# Editing a minibinder against an Amycolatopsis anti-anti-sigma factor

The starting design was a 74-residue minibinder that laid two helices against an anti-anti-sigma factor from Amycolatopsis. All structures and binding effects here are model predictions, and experiments might show otherwise.

Target sequence: MSTPFTTSLGEAPDGGRVLTLTGEIDLTNVEELRTALDLATRDVRPVTVDLTRVEYLDSSGLTSLFAYTDDHELRIVASSLLARVLNVSGLTQVADVTIVD

Starting binder: NERRRNFEELIQLFVSDVKRLFRKYRREGRKEEAAAAVRSAFERAIEIWKRRGLISEEEADELERILEEVVASA

The predicted pose of the binder on its target:
């Protein structure tokens, strides 16, 4: 049984892009995550990746996000549920991460 | 110290992620492909962490040994 995972791409009020992810992210669905990230980062506008509806994010999802931090301006917004995994993985050192309680 | 404690926590998350994936592959009837897929994905993760300077080469070597142990015991 696969983890239900959905993506939605929209616009922020400041003209940037917002990629909203929902559900659980792991190796079984990370290809869909990469496809969504490719689409969101196709232009030079800043991208906010909204993880506040993500309940689980494994190492494969984390490394997919890492892969886009080299060449793109990513802002990460997440709930406190993910704060620990984002911190110990080092994503907070390479991207602008905001935790929303 | 805080750096070693953070790395030990990363090890625990890494091992948990690998074991969870093996259980998921087994439940979906894909056990035969699980070892290669997990090995490939998590070796890539270790390399990205090393390339970005988030873990040392020694820490990367330790994670690679742990990955092989977990995959072998799955």
């Amino acid at each position: 049984m696969s983890t239900p995972f959905t993506t939605s791409l929209g616009e922020a009020p400041d003209g940037g892009r917002v990629l909203t992810l929902t559900g659980e992210i792991d190796l079984t669905n990370v290809e869909e995550l990469r496809t969504a990230l490719d689409l969101a980062t196709r232009d030079v506008r800043p991208v906010t990746v909204d993880l506040t509806r993500v309940e689980y994010l494994d190492s494969s999802g984390l490394t997919s996000l890492f892969a886009y931090t080299d060449d793109h301006e990513l802002r990460i917004v997440a709930s406190s549920l993910l704060a620990r995994v984002l911190n110990v993985s080092g994503l907070t050192q390479v991207a602008d991460v905001t935790i929303v309680d | 110290n805080e750096r070693r404690r953070n790395f030990e926590e990363l090890i625990q998350l890494f091992v948990s992620d690998v074991k969870r994936l093996f259980r998921k592959y087994r439940r979906e009837g894909r056990k035969e492909e699980a070892a290669a897929a997990v090995r490939s994905a998590f070796e890539r993760a270790i390399e990205i962490w090393k390339r970005r300077g988030l873990i040392s080469e020694e820490e990367a070597d330790e994670l690679e040994r742990i990955l092989e142990e977990v995959v072998a015991s799955a």

On the binder's first helix, Glu9 and Leu13 met the target's Arg84, Val85 and Val88, while Asp17 hydrogen-bonded to its Tyr56 and Ser59. Binder Arg20, Leu21 and Lys24 followed the target loop from Glu24 to Thr28. The second helix ran from target Leu27 past Thr63 and Phe66 to Asp70. Each mutant was made from, and compared with, the best design so far, called the template.

## Threonine in place of Glu28

The predicted effect of threonine at binder position 28 was negative. Glu28, on the first helix, had no steady contact with the target, yet the mutant could not be placed reliably. Contacts did not explain this, though threonine's branched side chain may have suited the helix less well. The template was unchanged.

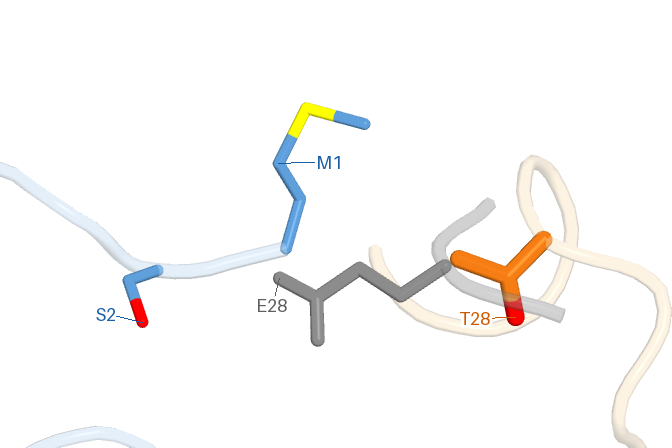
Threonine in place of Glu28 near target Met1 and Ser2, with the old side chain gray, the new one orange and target residues blue. Each close-up shows one of several predicted models, with close polar atoms joined by dashes; a bond that most other predictions lack is treated as absent in the text.

## Leucine in place of Ala37

Leucine here left predicted binding about the same. On the second helix, Ala37 had only grazed target Leu27, and the larger side chain settled against it. Elsewhere, binder Leu21 lost target Asp26 and binder Lys24 lost target Thr28, so gains and losses may have cancelled. Alanine stayed.

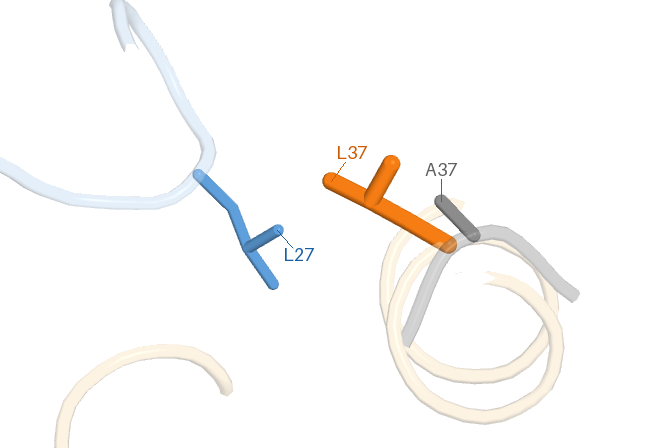
Leucine in place of Ala37, with target Leu27.

## Phenylalanine in place of Arg52

This edit was predicted to boost binding. Arg52, on the second helix, had hydrogen-bonded to the target's Thr69 and Phe66 backbone, formed a salt bridge with Asp70 and touched Val94. Phenylalanine gave up the polar bonds and rested against Phe66, Asp70 and Val94, while binder Ile48 gained contact with target Thr63. An aromatic ring probably suited this largely nonpolar patch better than a flexible, charged chain. The mutant became the template.

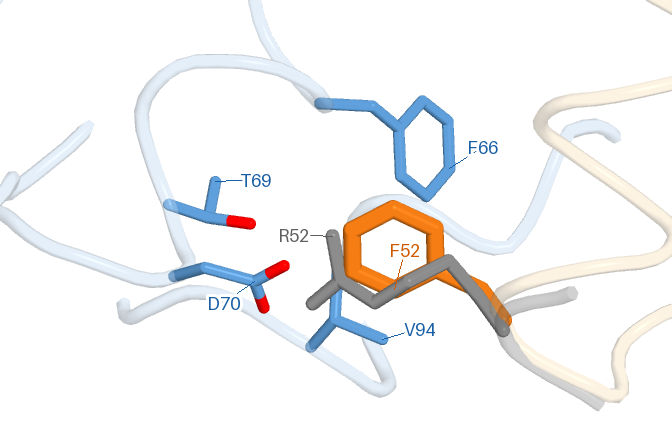
Phenylalanine in place of Arg52, with target Phe66, Thr69, Asp70 and Val94.

## Threonine in place of Ile48

With threonine at position 48, the predicted effect was positive. Both residues lay against target Thr63 and Phe66, one helical turn from the binder's new Phe52, so the contacts offered no explanation. A smaller, more polar side chain may simply have fitted the space more comfortably. Thr48 was carried forward.

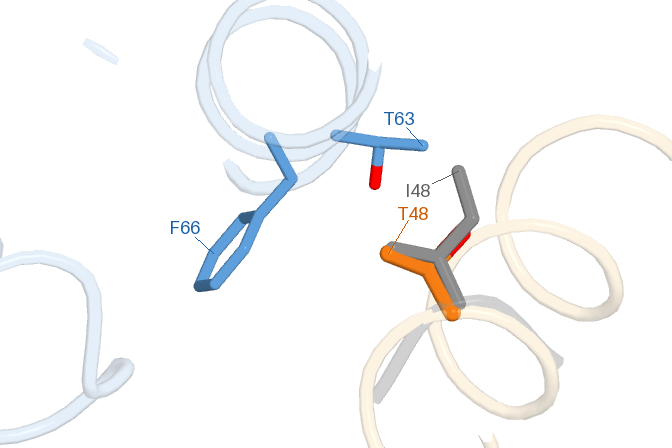
Threonine in place of Ile48, with target Thr63 and Phe66.

## Histidine in place of Leu13

Histidine had an essentially neutral predicted effect. Leu13, on the first helix, had touched target Val85 and Val88, whereas histidine kept only Val85. Binder Leu10 shifted from target Val88 to Ser89, and binder Asn6 gained a hydrogen bond to target Arg84, perhaps offsetting the lost nonpolar contact. The template kept leucine.

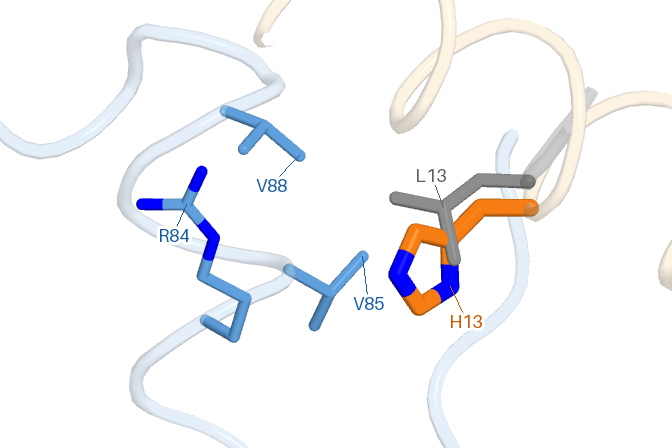
Histidine in place of Leu13, with target Arg84, Val85 and Val88.

## Leucine in place of Asp17

Leucine at position 17 was predicted to diminish binding sharply. From the middle of the first helix, Asp17 had lain against target Asp58 and hydrogen-bonded to Tyr56 and to both the side chain and backbone of Ser59. The mutant had no dependable docked position. Leucine is similar in shape to aspartate, but its side chain cannot accept hydrogen bonds, which likely accounted for the loss. It was not kept.

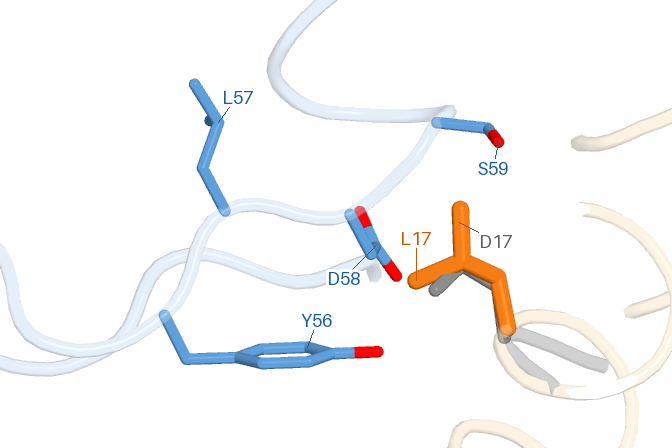
Leucine in place of Asp17, laid onto the template's pose, with target Tyr56, Leu57, Asp58 and Ser59.

## Phenylalanine in place of Ala41

Predicted binding hardly moved with this edit. Ala41, on the second helix, had touched target Leu27, and the ring reached Ser59 and Ser60 as well. However, binder Phe42 and Trp49 both lost Ser59 as binder Phe14 gained it. The added bulk seemed to redistribute contact without improving the fit, and Ala41 remained.

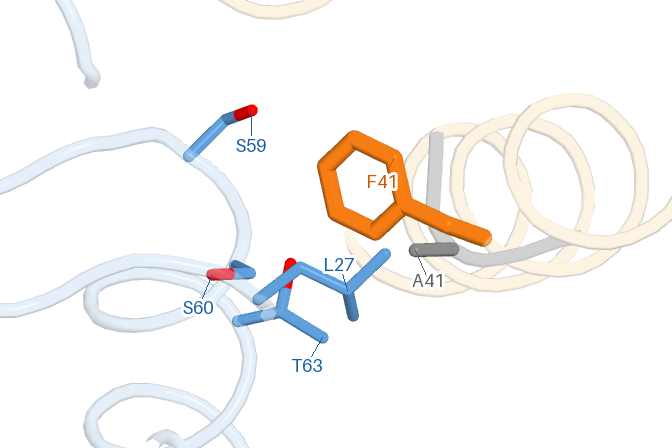
Phenylalanine in place of Ala41, with target Leu27, Ser59, Ser60 and Thr63.

## Tyrosine in place of Glu9

Here the predicted effect was negative. Tyrosine preserved the contacts that Glu9 had made from the first helix with target Arg84 and Val88, but not the salt bridge to Arg84. Binder Leu10, Trp49 and Leu54 also lost contacts. Removing the acid beside a target arginine was a plausible cause, though the wider shifts may have contributed. Glutamate was retained.

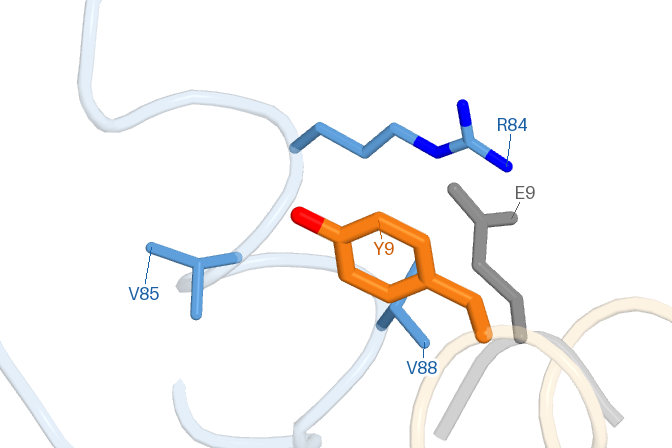
Tyrosine in place of Glu9, with target Arg84, Val85 and Val88.

## Tyrosine in place of Asp17

The predicted effect of tyrosine at position 17 was strongly negative. As with leucine, no reliable complex emerged. Tyrosine can hydrogen-bond, but its hydroxyl sits at the far end of a bulky ring. Together the two mutants suggested that target Tyr56 and Ser59 called for a compact acceptor such as the carboxylate of Asp17, which stayed.

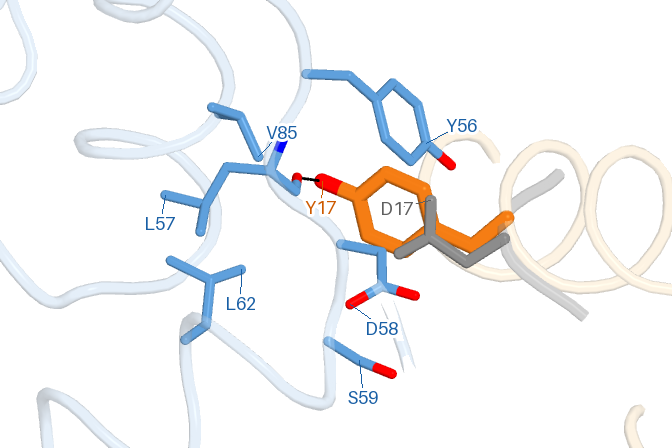
Tyrosine in place of Asp17, with target Tyr56, Leu57, Asp58, Ser59, Leu62 and Val85.

## Isoleucine in place of Val38

Isoleucine was predicted to boost binding. Like the valine before it, this second-helix residue only brushed target Leu27, so the interface contacts did not account for the gain. The extra carbon may have improved packing within the binder. This mutant took over as the template.

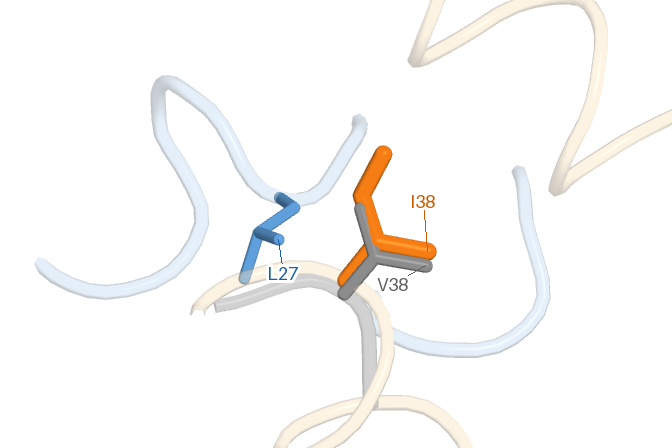
Isoleucine in place of Val38, with target Leu27.

## Glycine in place of Ser16

Glycine made no appreciable difference to predicted binding. Although position 16 adjoined Asp17 on the first helix, neither serine nor glycine had a lasting contact with the target. Glycine tends to loosen helices, but no such cost was evident. The template kept serine.

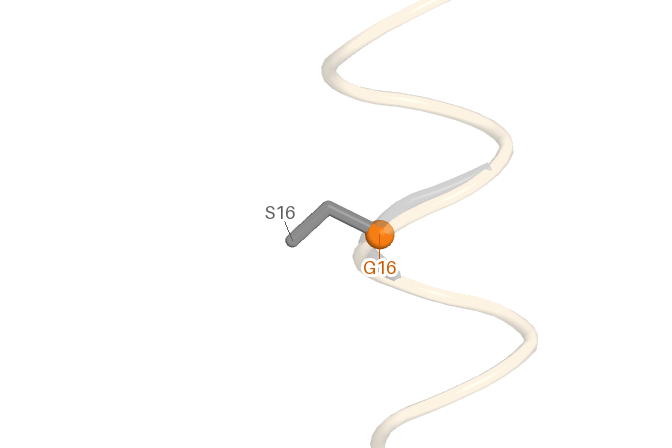
Glycine in place of Ser16, with no target residue close enough to be drawn.

## Phenylalanine in place of Tyr25

The predicted effect of removing this hydroxyl was neutral. On the first helix, Tyr25 had leaned on target Thr28, while phenylalanine leaned on neighbouring Leu27 instead. Either ring seemed acceptable beside this loop, and tyrosine was left in place.

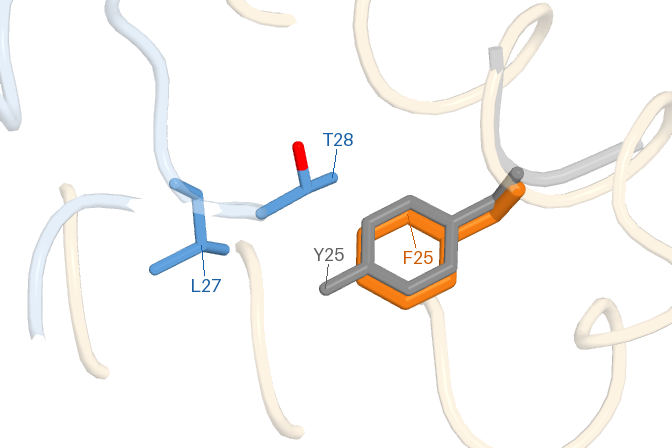
Phenylalanine in place of Tyr25, with target Leu27 and Thr28.

## Methionine in place of Gln12

With methionine, predicted binding stayed roughly level. Gln12 had made only glancing contact with target Arg84 from the first helix, and methionine found no stable partner. The position was probably too peripheral for a nonpolar chain to help. The edit was dropped.

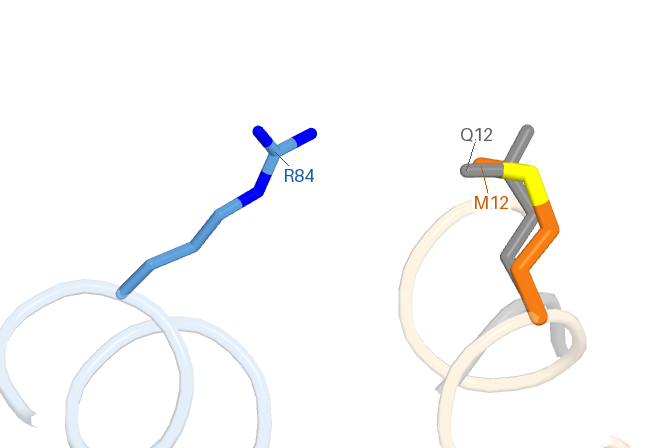
Methionine in place of Gln12, with target Arg84.

## Leucine in place of Lys24

This edit was predicted neither to boost nor to diminish binding appreciably. Lys24, on the first helix, had formed a salt bridge with target Asp26 and a hydrogen bond with Thr28. Leucine merely skimmed those residues and target Thr3. The lysine's bonds apparently added little, perhaps because water competes for such partners at the rim of an interface. Lys24 nevertheless remained.

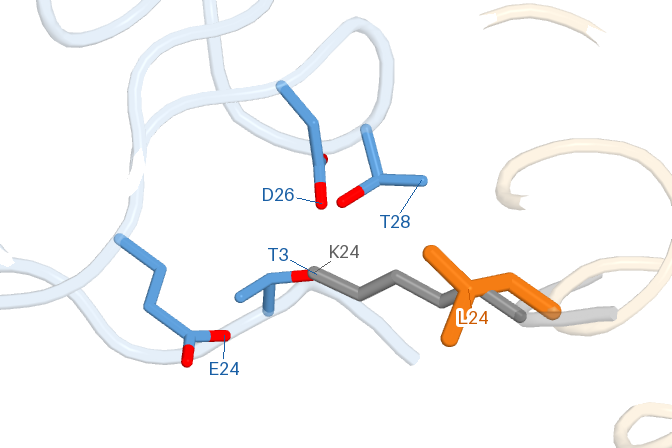
Leucine in place of Lys24, with target Thr3, Glu24, Asp26 and Thr28.

## Methionine in place of Arg20

Methionine at position 20 was predicted to diminish binding. One turn from Asp17, Arg20 had paired with target Glu24 in a salt bridge and lain against Tyr56. Methionine lost the charge pair and scarcely reached the ring. Arginine's positive, flat tip probably served both the acid and the aromatic residue, and the template kept it.

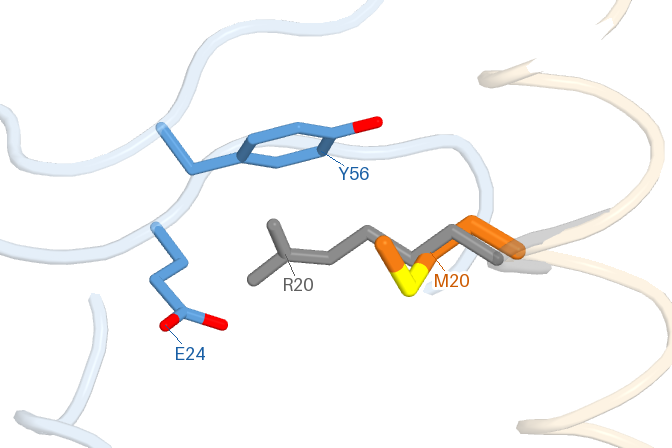
Methionine in place of Arg20, with target Glu24 and Tyr56.

## Glutamine in place of Trp49

For glutamine at position 49, the predicted effect was positive. Trp49, on the second helix, had touched target Ser59 and Phe66 and hydrogen-bonded to the backbone of Ser89. Glutamine kept only the hydrogen bond, and binder Phe14 replaced binder Phe42 against target Ser59. The amide may have supplied the useful bond with less crowding than the indole. The edit was kept.

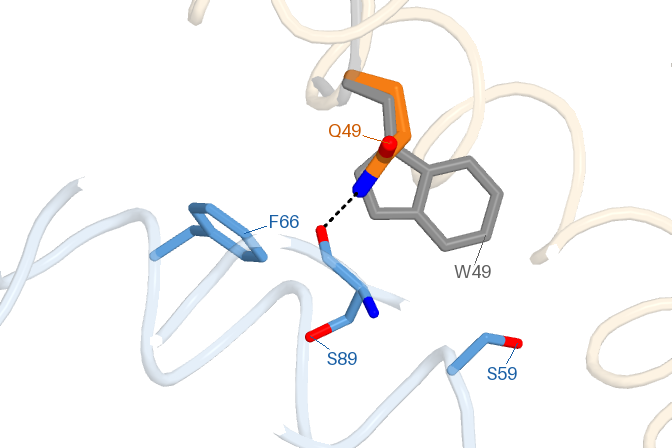
Glutamine in place of Trp49, with target Ser59, Phe66 and Ser89.

## The final design

The best design carried Ile38, Thr48, Gln49 and Phe52, all on the second helix. Its predicted binding was far better than that of the starting design, and its interface was modelled with confidence.

Final binder: NERRRNFEELIQLFVSDVKRLFRKYRREGRKEEAAAAIRSAFERAIETQKRFGLISEEEADELERILEEVVASA

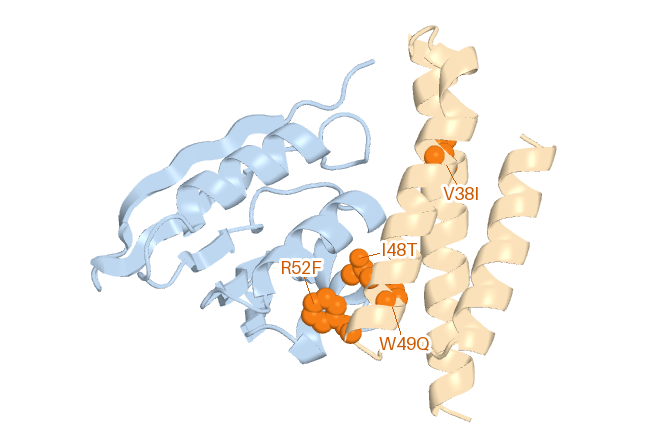
The final complex, with the target pale blue, the binder pale orange and the side chains that differ from the start as orange spheres.

## What this target wants from a binder

The predictions favored a polar anchor on the binder's first helix: Asp17 bonded to target Tyr56 and Ser59, with Arg20 reaching Glu24 and Tyr56. They also preferred glutamate to tyrosine at binder position 9, near target Arg84 and Val88, although its salt bridge was absent from the final model.

On the second helix, they favored an aromatic ring at position 52 against target Phe66 and Val94, a small threonine at 48 beside Thr63, and glutamine at 49 bonding to the Ser89 backbone. Isoleucine was preferred to valine at 38, for reasons the contacts left open.

The edits to avoid, by these predictions, were leucine or tyrosine at binder position 17 above all, followed by methionine at 20, tyrosine at 9 and threonine at 28. Extra bulk at 37 or 41, facing target Leu27, brought no predicted gain, and positions 12, 13, 16, 24 and 25 each tolerated the one replacement tried.